The target is the BppU N-terminal domain-containing protein.

Target sequence: MANYEDIVIKQGTDVAIELELINADGSKKDLTNHSVSAMMKRRYQDSANDPMTQAFNSVVVTPPTDGIVTLSLTNTQTDALTTRGRYLYDVELSYTDSAGNSIISRVVEGQIEVSPSVTK

Starting nanobody, numbered sequentially along its chain: QVQLQESGGGLVMTGGSLRLSCAVSGRTDKIKRLAWFRQAPGKEREFVSGMRVSSGYTYSADSVKDRFTISRDKTKNTVYLQMNSLKPEDTAVYYCAASPRSRISVFTNDDVYDYWGQGTQVTVSS

Structure prediction before any mutation:
């Protein structure tokens, strides 16, 4: 089930986030043949090209039956986040069903506070 | 309660190698992640490398990912940091840390780790 989760990251550092995805019945979400996409933005209307918009590097951790995703940003990506305050983020899963349809679901969303860096 | 004890630090020349060890004891059945952090004089403590206990998945900071490898001996409850091609910039106190956190965790942040060792000094000379 999707959760609203607020997190803190440090500007200018490598950042990695682990997500444990669990079905409503408490079982691990099976991520076999799934891919993950995640982004953070200053505002929901901002474009992918906005300087404050960053796409996460997203990985389904083996084995995919464990329901584990890792999201990461490089220190260069986090250093680019110079606007103070909170950013919006979400995480979407996608897979192709047996009929060939792309199925997309949002599994996590929330806000990210970027802790500023004085050392460059 | 979980106890962590680092060993293997010391003085090494630039380009050299060291292997750090961290003995993990106590109530370890709830530990989800193990990691190495380091703190150089005058700097904040920073993430070096970590692993998810259940899967063995590892993640290392970009500055060390080609040179340092985290690993674990399940039978000895010991985690290692193999450090190769050491540079003077790697000089720091190295800490082993453990986290029971689940669901959503920023595992590069030190505040998600509840258990810490006392640290071992690594000094890399020119």
């Amino acid at each position: 089930m999707a959760n609203y989760e607020d997190i803190v990251i440090k500007q200018g550092t490598d950042v990695a986030i682990e997500l444990e995805l669990i079905n409503a019945d408490g079982s691990k979400k099976d991520l076999t043949n799934h891919s993950v996409s995640a982004m953070m933005k200053r505002r929901y209307q901002d474009s992918a090209n906005d300087p404050m918009t960053q796409a996460f590097n997203s990985v389904v951790v083996t084995p995919p039956t464990d329901g584990i995703v890792t999201l990461s940003l490089t220190n260069t990506q986090t250093d680019a986040l110079t606007t103070r305050g909170r950013y919006l983020y979400d995480v979407e899963l996608s897979y192709t069903d047996s009929a060939g349809n792309s199925i997309i679901s949002r599994v996590v969303e929330g806000q990210i506070e970027v802790s500023p860096s004085v050392t460059k | 309660q979980v106890q962590l004890q680092e060993s293997g630090g010391g003085l090494v020349m630039t380009g050299g190698s060291l292997r750090l060890s961290c003995a993990v004891s106590g109530r370890t059945d709830k530990i989800k992640r193990l990691a190495w952090f380091r703190q150089a004089p005058g700097k904040e403590r920073e993430f070096v490398s970590g692993m998810r206990v259940s899967s063995g998945y590892t993640y290392s900071a970009d500055s060390v990912k080609d040179r340092f490898t985290i690993s674990r001996d399940k039978t000895k409850n010991t985690v290692y940091l193999q450090m190769n091609s050491l540079k003077p910039e790697d000089t720091a106190v190295y800490y082993c840390a453990a986290s029971p956190r689940s669901r959503i965790s920023v595992f590069t942040n030190d505040d998600v780790y509840d258990y810490w060792g006392q640290g071992t000094q690594v000094t890399v000379s020119s």

Every structure and every effect on binding described here is a computed prediction, plausible but not measured.

Q: What does the edit S105->V do in the nanobody's CDR3?

A: The calculation favors it. S105 makes a backbone-to-backbone hydrogen bond with E18, in a strand of the target, and V105 keeps that bond, so the contacts alone do not explain the gain. Valine branches at its beta carbon and suits an extended backbone, so it may help hold CDR3 in the shape needed to pair with the strand. This variant becomes the current lead.

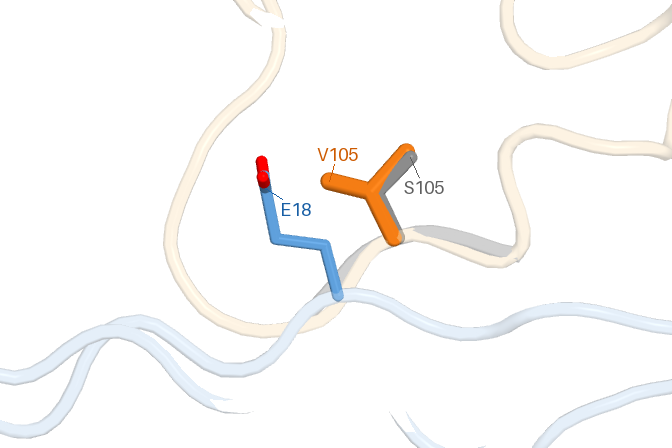
S105->V beside target E18, with the old side chain in gray, the new one in orange and target residues in blue. Throughout, dashed lines are the polar contacts of just the one model drawn; a bond that most other predictions lack is treated as absent in the text.

Q: How does S102->M, earlier in the same loop, compare with the current lead?

A: It is predicted to be severely damaging. Serine only grazes the target's E20, and methionine does no more. The contacts offer no explanation for so large a drop, although a long, nonpolar side chain may be a poor fit for this part of the loop. S102 stays.

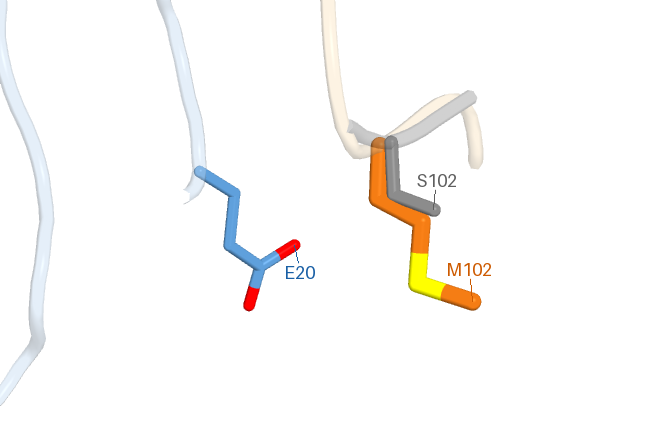
S102->M near target E20.

Q: What happens with R103->G/F107->P, both in CDR3?

A: The pair is strongly disfavored by the calculation. R103 pairs its backbone with the target's E20 and leans against I22, while glycine keeps only a hydrogen bond from its backbone to E20. F107 pairs its backbone with target A16 and lies across A16, I17, E18 and T70. Proline, which has no amide hydrogen to donate, loses both the backbone bond and the reach to T70.

Elsewhere, binder Y59 leaves target S72, while the framework's A61 and D62 settle against target D14 and T74, respectively. Weaker pairing along the strand is a likely cause of the drop, but the blame cannot be divided between the edits. Neither is kept.

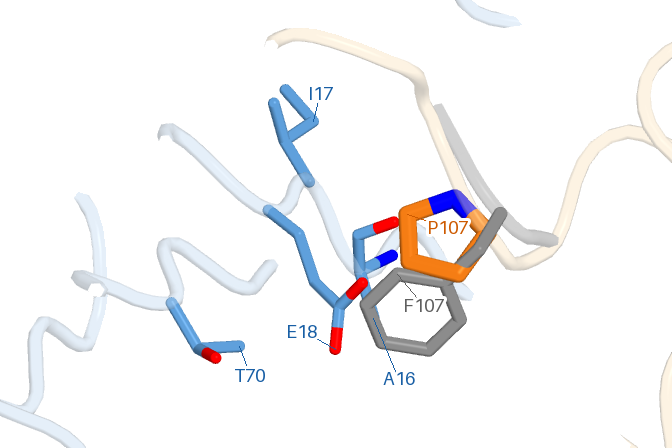
F107->P with target A16, I17, E18 and T70.

Q: And if the same phenylalanine gains just a hydroxyl, as in F107->Y?

A: The calculation disfavors this variant. Tyrosine keeps the backbone bond to target A16 and covers A16, I17, E18 and T70 just as phenylalanine does, so no lost contact accounts for the result. The hydroxyl finds no hydrogen-bond partner on the target, and it may be costly to shield it from water. F107 remains.

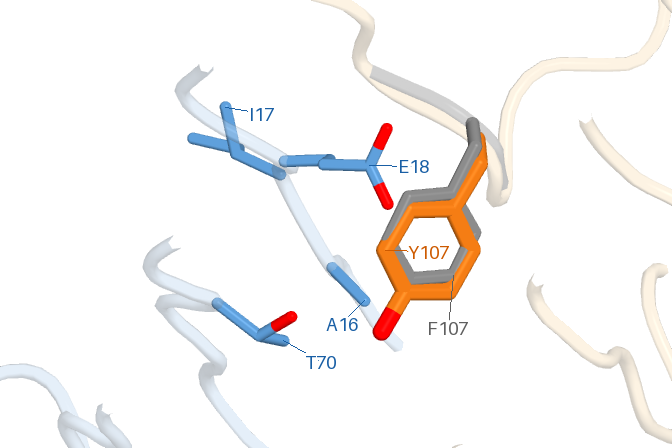
F107->Y with target A16, I17, E18 and T70.

Q: How does the nanobody fare with R52->T/T108->S, in CDR2 and CDR3?

A: Heavy damage is predicted. R52 forms salt bridges with the target's E18 and E20 and rests against E18 and I68. The short, neutral threonine still touches and hydrogen-bonds to E18, but the salt bridges and the I68 contact are gone. Binder R103 also comes away from target I22.

At binder position 108, serine retains threonine's contacts with target V15 and A16, including the hydrogen bond to the A16 backbone, and adds one to the D14 backbone. Removing a positive charge beside the glutamates seems the likelier problem, though neither edit is tested alone. Both are dropped.

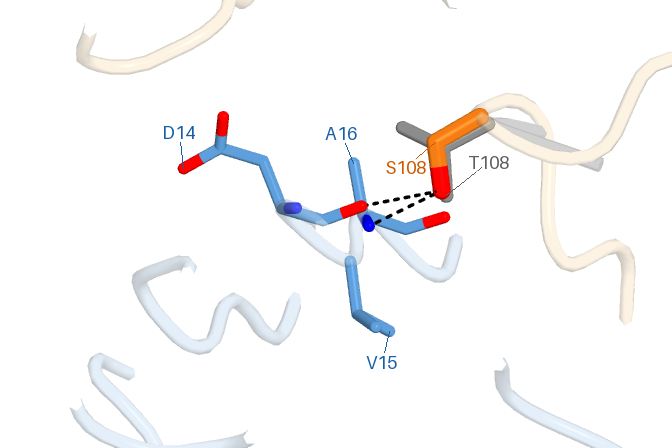
T108->S with target D14, V15 and A16.

Q: What comes of the neighboring CDR3 edits I104->V/V105->G?

A: This variant is disfavored by a wide margin. I104 nestles among the target's E5, L19 and V108, whereas the shorter valine reaches only L19. G105 keeps the backbone bond to target E18, but the residues around it shift. Binder R103 loses its backbone pairing with target E20 and its contact with I22, and binder V106 pulls away from target I7.

A new hydrogen bond from binder T108 to the target's D14 backbone does not make up for this. Less nonpolar bulk and a more flexible backbone could each loosen the loop. The current lead keeps I104 and V105.

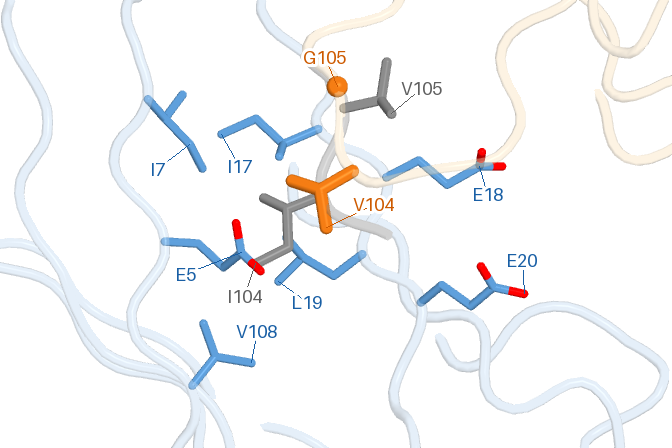
I104->V/V105->G with target E5, I7, I17, E18, L19, E20 and V108.

Q: Turning to CDR1, what is the effect of R33->Y?

A: The edit is predicted to be damaging. Arginine lies against the target's E18 and forms a salt bridge with it. Tyrosine stays in contact but offers a neutral hydrogen bond instead. The lost charge, the fit of the bulky ring, or both could be responsible. The edit is set aside.

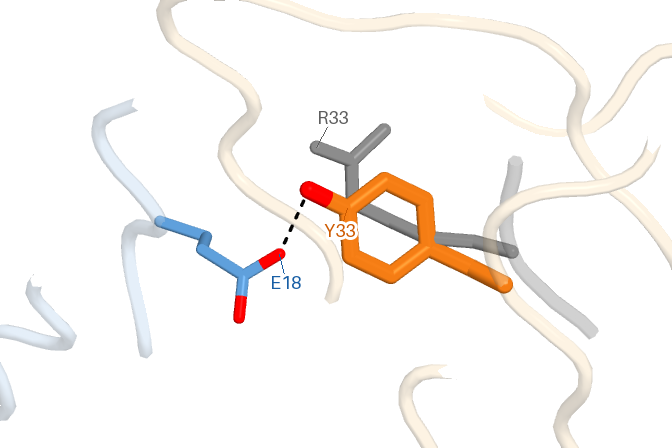
R33->Y beside target E18.

Q: What about R33->H/S55->T, in CDR1 and CDR2?

A: Together they are predicted to be advantageous. Histidine, like tyrosine, trades the salt bridge with target E18 for a hydrogen bond while staying against that residue. A salt bridge from position 33 is therefore not essential, and histidine's smaller ring may simply fit better than tyrosine's.

S55 only brushes V61 and T62 in a target loop, whereas T55 sits against V61, plausibly because its extra methyl group suits that nonpolar side chain. Either edit, or both, may supply the gain. Both join V105 in the current lead.

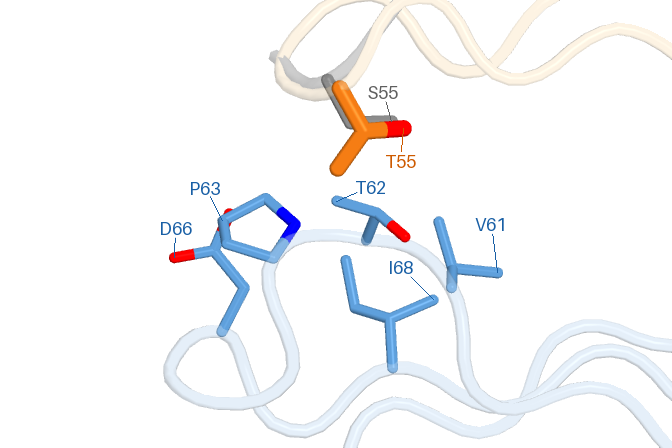
S55->T with target V61, T62, P63, D66 and I68.

Q: Where does Y59->N, in CDR2, leave the design?

A: It is disfavored relative to the current lead. The tyrosine spans the target's A16 and S72, while the smaller asparagine only skims A16. A salt bridge appears elsewhere, between binder D110 and target K10, but apparently does not compensate. The small side chains of this target patch seem to call for a broad residue to cover them, and Y59 is retained.

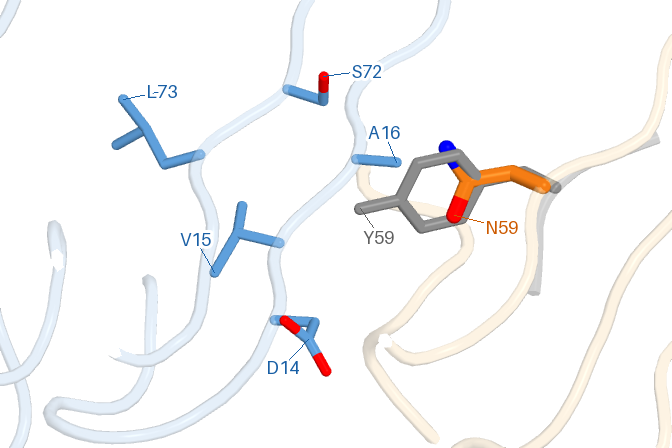
Y59->N with target D14, V15, A16, S72 and L73.

Q: What does the calculation make of Y59->M/T108->S?

A: It disfavors the pair. Methionine reaches target A16 and S72 as tyrosine does. S108 keeps the contacts with target V15 and A16 and the hydrogen bond to the A16 backbone, and adds a backbone-to-backbone bond with A16. Nothing in these contacts explains the decline. A flexible chain may substitute poorly for a flat ring, or threonine's methyl group may be missed. Neither edit goes forward.

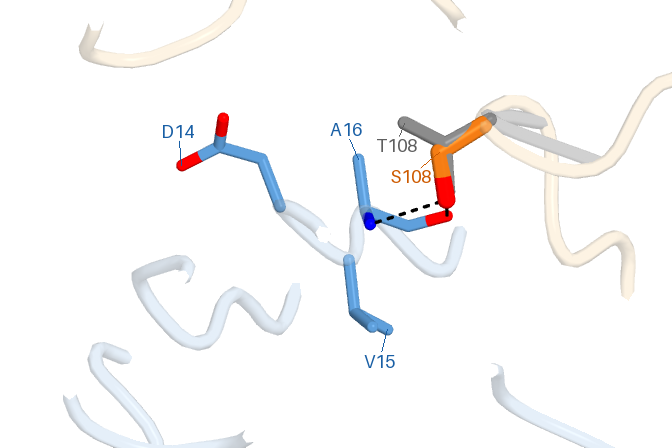
T108->S with target D14, V15 and A16.

Q: What follows from T55->N/R103->S, in CDR2 and CDR3?

A: The prediction is that this combination is damaging. Asparagine gives up threonine's close contact with target V61 and only hovers at the edge of V61, T62 and D66. Serine preserves the backbone pairing that R103 makes with target E20. The looser fit at V61 is the visible change, but removing a positive charge near an acidic surface could also matter. T55 and R103 both stay.

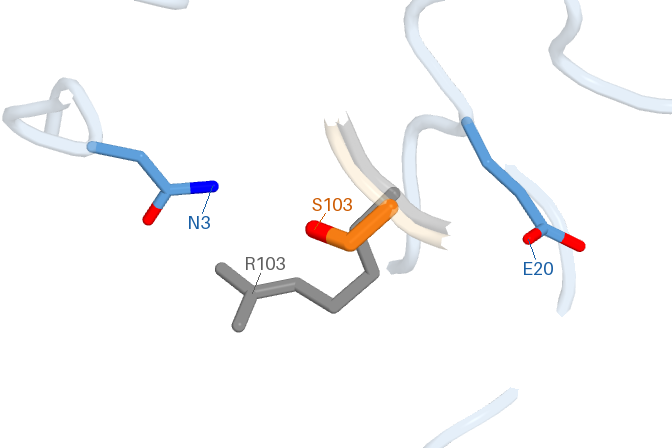
R103->S with target N3 and E20.

Q: How does Y59->K/S102->N turn out?

A: This variant is disfavored. Lysine makes only glancing contact with target A16 and S72, where tyrosine lies snugly. N102, like the serine it replaces, remains at the fringe of target E20. Poorer coverage by residue 59 would agree with the Y59->N result, although the edit at 102 may contribute too. The current lead is unchanged.

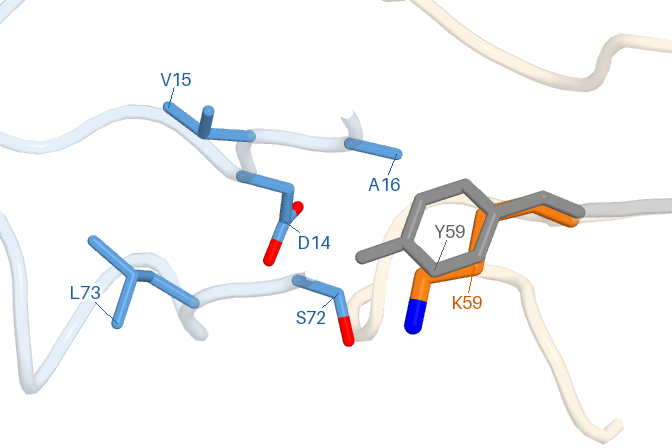
Y59->K with target D14, V15, A16, S72 and L73.

Q: What is the result of T55->S/S102->Y?

A: The calculation disfavors these edits as a pair. Back to serine, binder residue 55 slips from close contact with target V61 to a light touch on V61 and T62. Tyrosine at 102 makes no more of target E20 than serine does.

Elsewhere, binder R52 loses its salt bridge with target E20, and binder I104 loses contact with target V108. The large ring may disturb its surroundings, but with both edits present, this variant does not establish what T55 is worth alone. It is discarded.

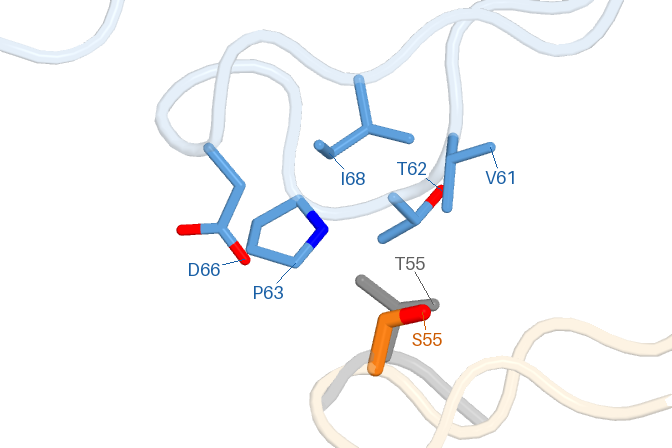
T55->S with target V61, T62, P63, D66 and I68.

Q: What happens when CDR1 and CDR3 carry K32->H/T108->A?

A: The predicted damage is large. K32 has only marginal contact with target E20, and histidine has no lasting contact with the target at all. Alanine lacks threonine's hydroxyl and branch, so binder residue 108 loses its hydrogen bond to the target's A16 backbone and its fit against V15 and A16, merely grazing D14.

The changes spread. Binder D62 loses its backbone's hydrogen bond to target D14, and their negative charges now sit close together. Binder Y59 leaves target S72, and binder I104 exchanges target V108 for I7, while S102 gains a hydrogen bond to target E20. Losing the T108 anchor is a plausible trigger, though the edit at 32 cannot be cleared. Neither is adopted.

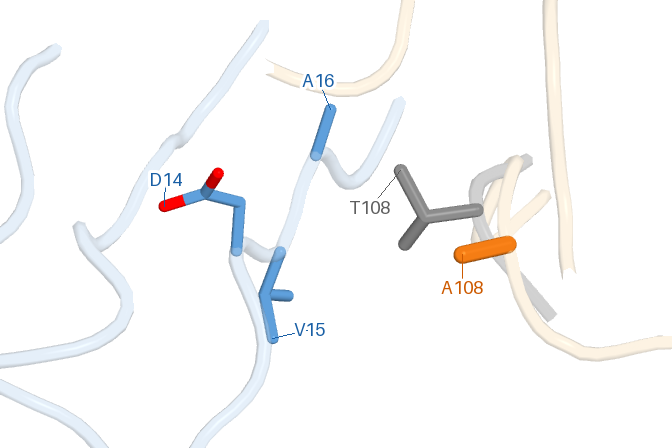
T108->A with target D14, V15 and A16.

Q: How does Y57->L/F107->W, in CDR2 and CDR3, compare?

A: It is disfavored by the calculation. Y57 bridges the target's V61 and T70, but leucine touches only V61. Tryptophan keeps the backbone bond to target A16 and the contacts with A16 and E18, yet despite its size it loses I17 and T70. Binder T55 also comes off target V61, while binder T108 gains contact with target D14.

Both edited residues thus let go of T70, which suggests that the original rings match this surface better, without showing which matters more. Y57 and F107 stay.

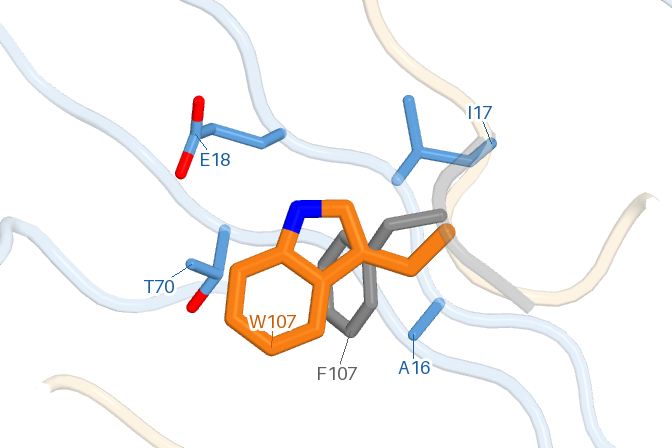
F107->W with target A16, I17, E18 and T70.

Q: What does S102->D do in CDR3?

A: It is predicted to be tolerated, coming out about level with the current lead. Where serine only skirts target E20, aspartate places a negative charge near that glutamate. The expected repulsion brings no evident penalty, perhaps because the side chain is short and water can screen it. With no clear gain, S102 is kept.

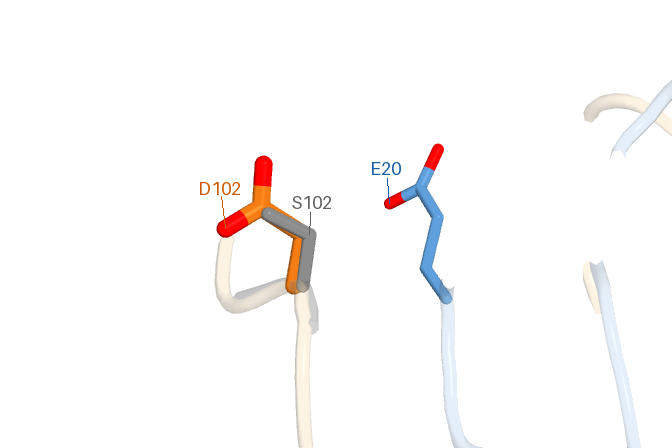
S102->D near target E20.

Q: Which design is best overall?

A: It is the one carrying R33->H/S55->T/S105->V, which the calculation strongly favors over the starting nanobody. Its interface is predicted with confidence and also includes a salt bridge from framework E44 to target K10.

Final sequence: QVQLQESGGGLVMTGGSLRLSCAVSGRTDKIKHLAWFRQAPGKEREFVSGMRVSTGYTYSADSVKDRFTISRDKTKNTVYLQMNSLKPEDTAVYYCAASPRSRIVVFTNDDVYDYWGQGTQVTVSS

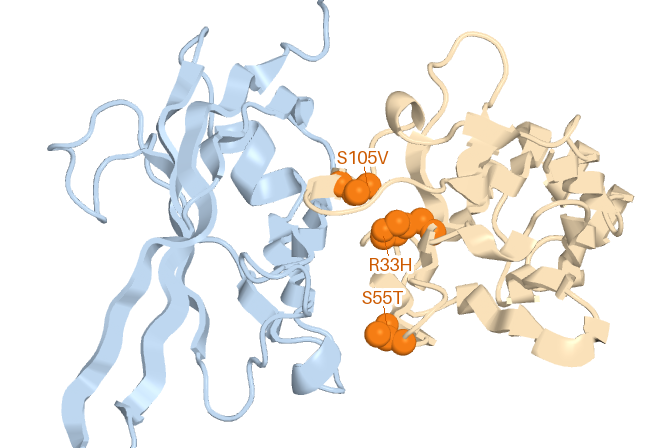
The whole final complex, with the target in pale blue, the nanobody in pale orange and the side chains that differ from the start as orange spheres.

Q: What does this target want from a binder?

A: The predictions favor a CDR3 that runs along the target's strand, with the backbones of binder residues 103, 105 and 107 pairing with target E20, E18 and A16. Valine is preferred to serine at 105, and phenylalanine to tyrosine at 107. Nonpolar I104 and V106 cover the target's L19, V108, I7 and I17, and T108 offers both a hydroxyl for the target's A16 backbone and a branched side chain against V15.

Around this core, the favored design meets the acidic target residues E18 and E20 with positively charged R52, and gives E18 a further hydrogen bond from H33. Binder T55 and Y57 cover target V61, Y57 extends to T70, and the broad ring of Y59 lies over target A16 and S72. Binder position 102 does best with a short, polar side chain, serine or aspartate.

The predictions argue most directly against methionine at binder position 102, tyrosine at 33 or 107, and asparagine at 59. With less certainty, because the edits come in pairs, they also discourage glycine or proline in the strand-pairing stretch, shorter side chains at 104 and 108, and loss of the charge at 52.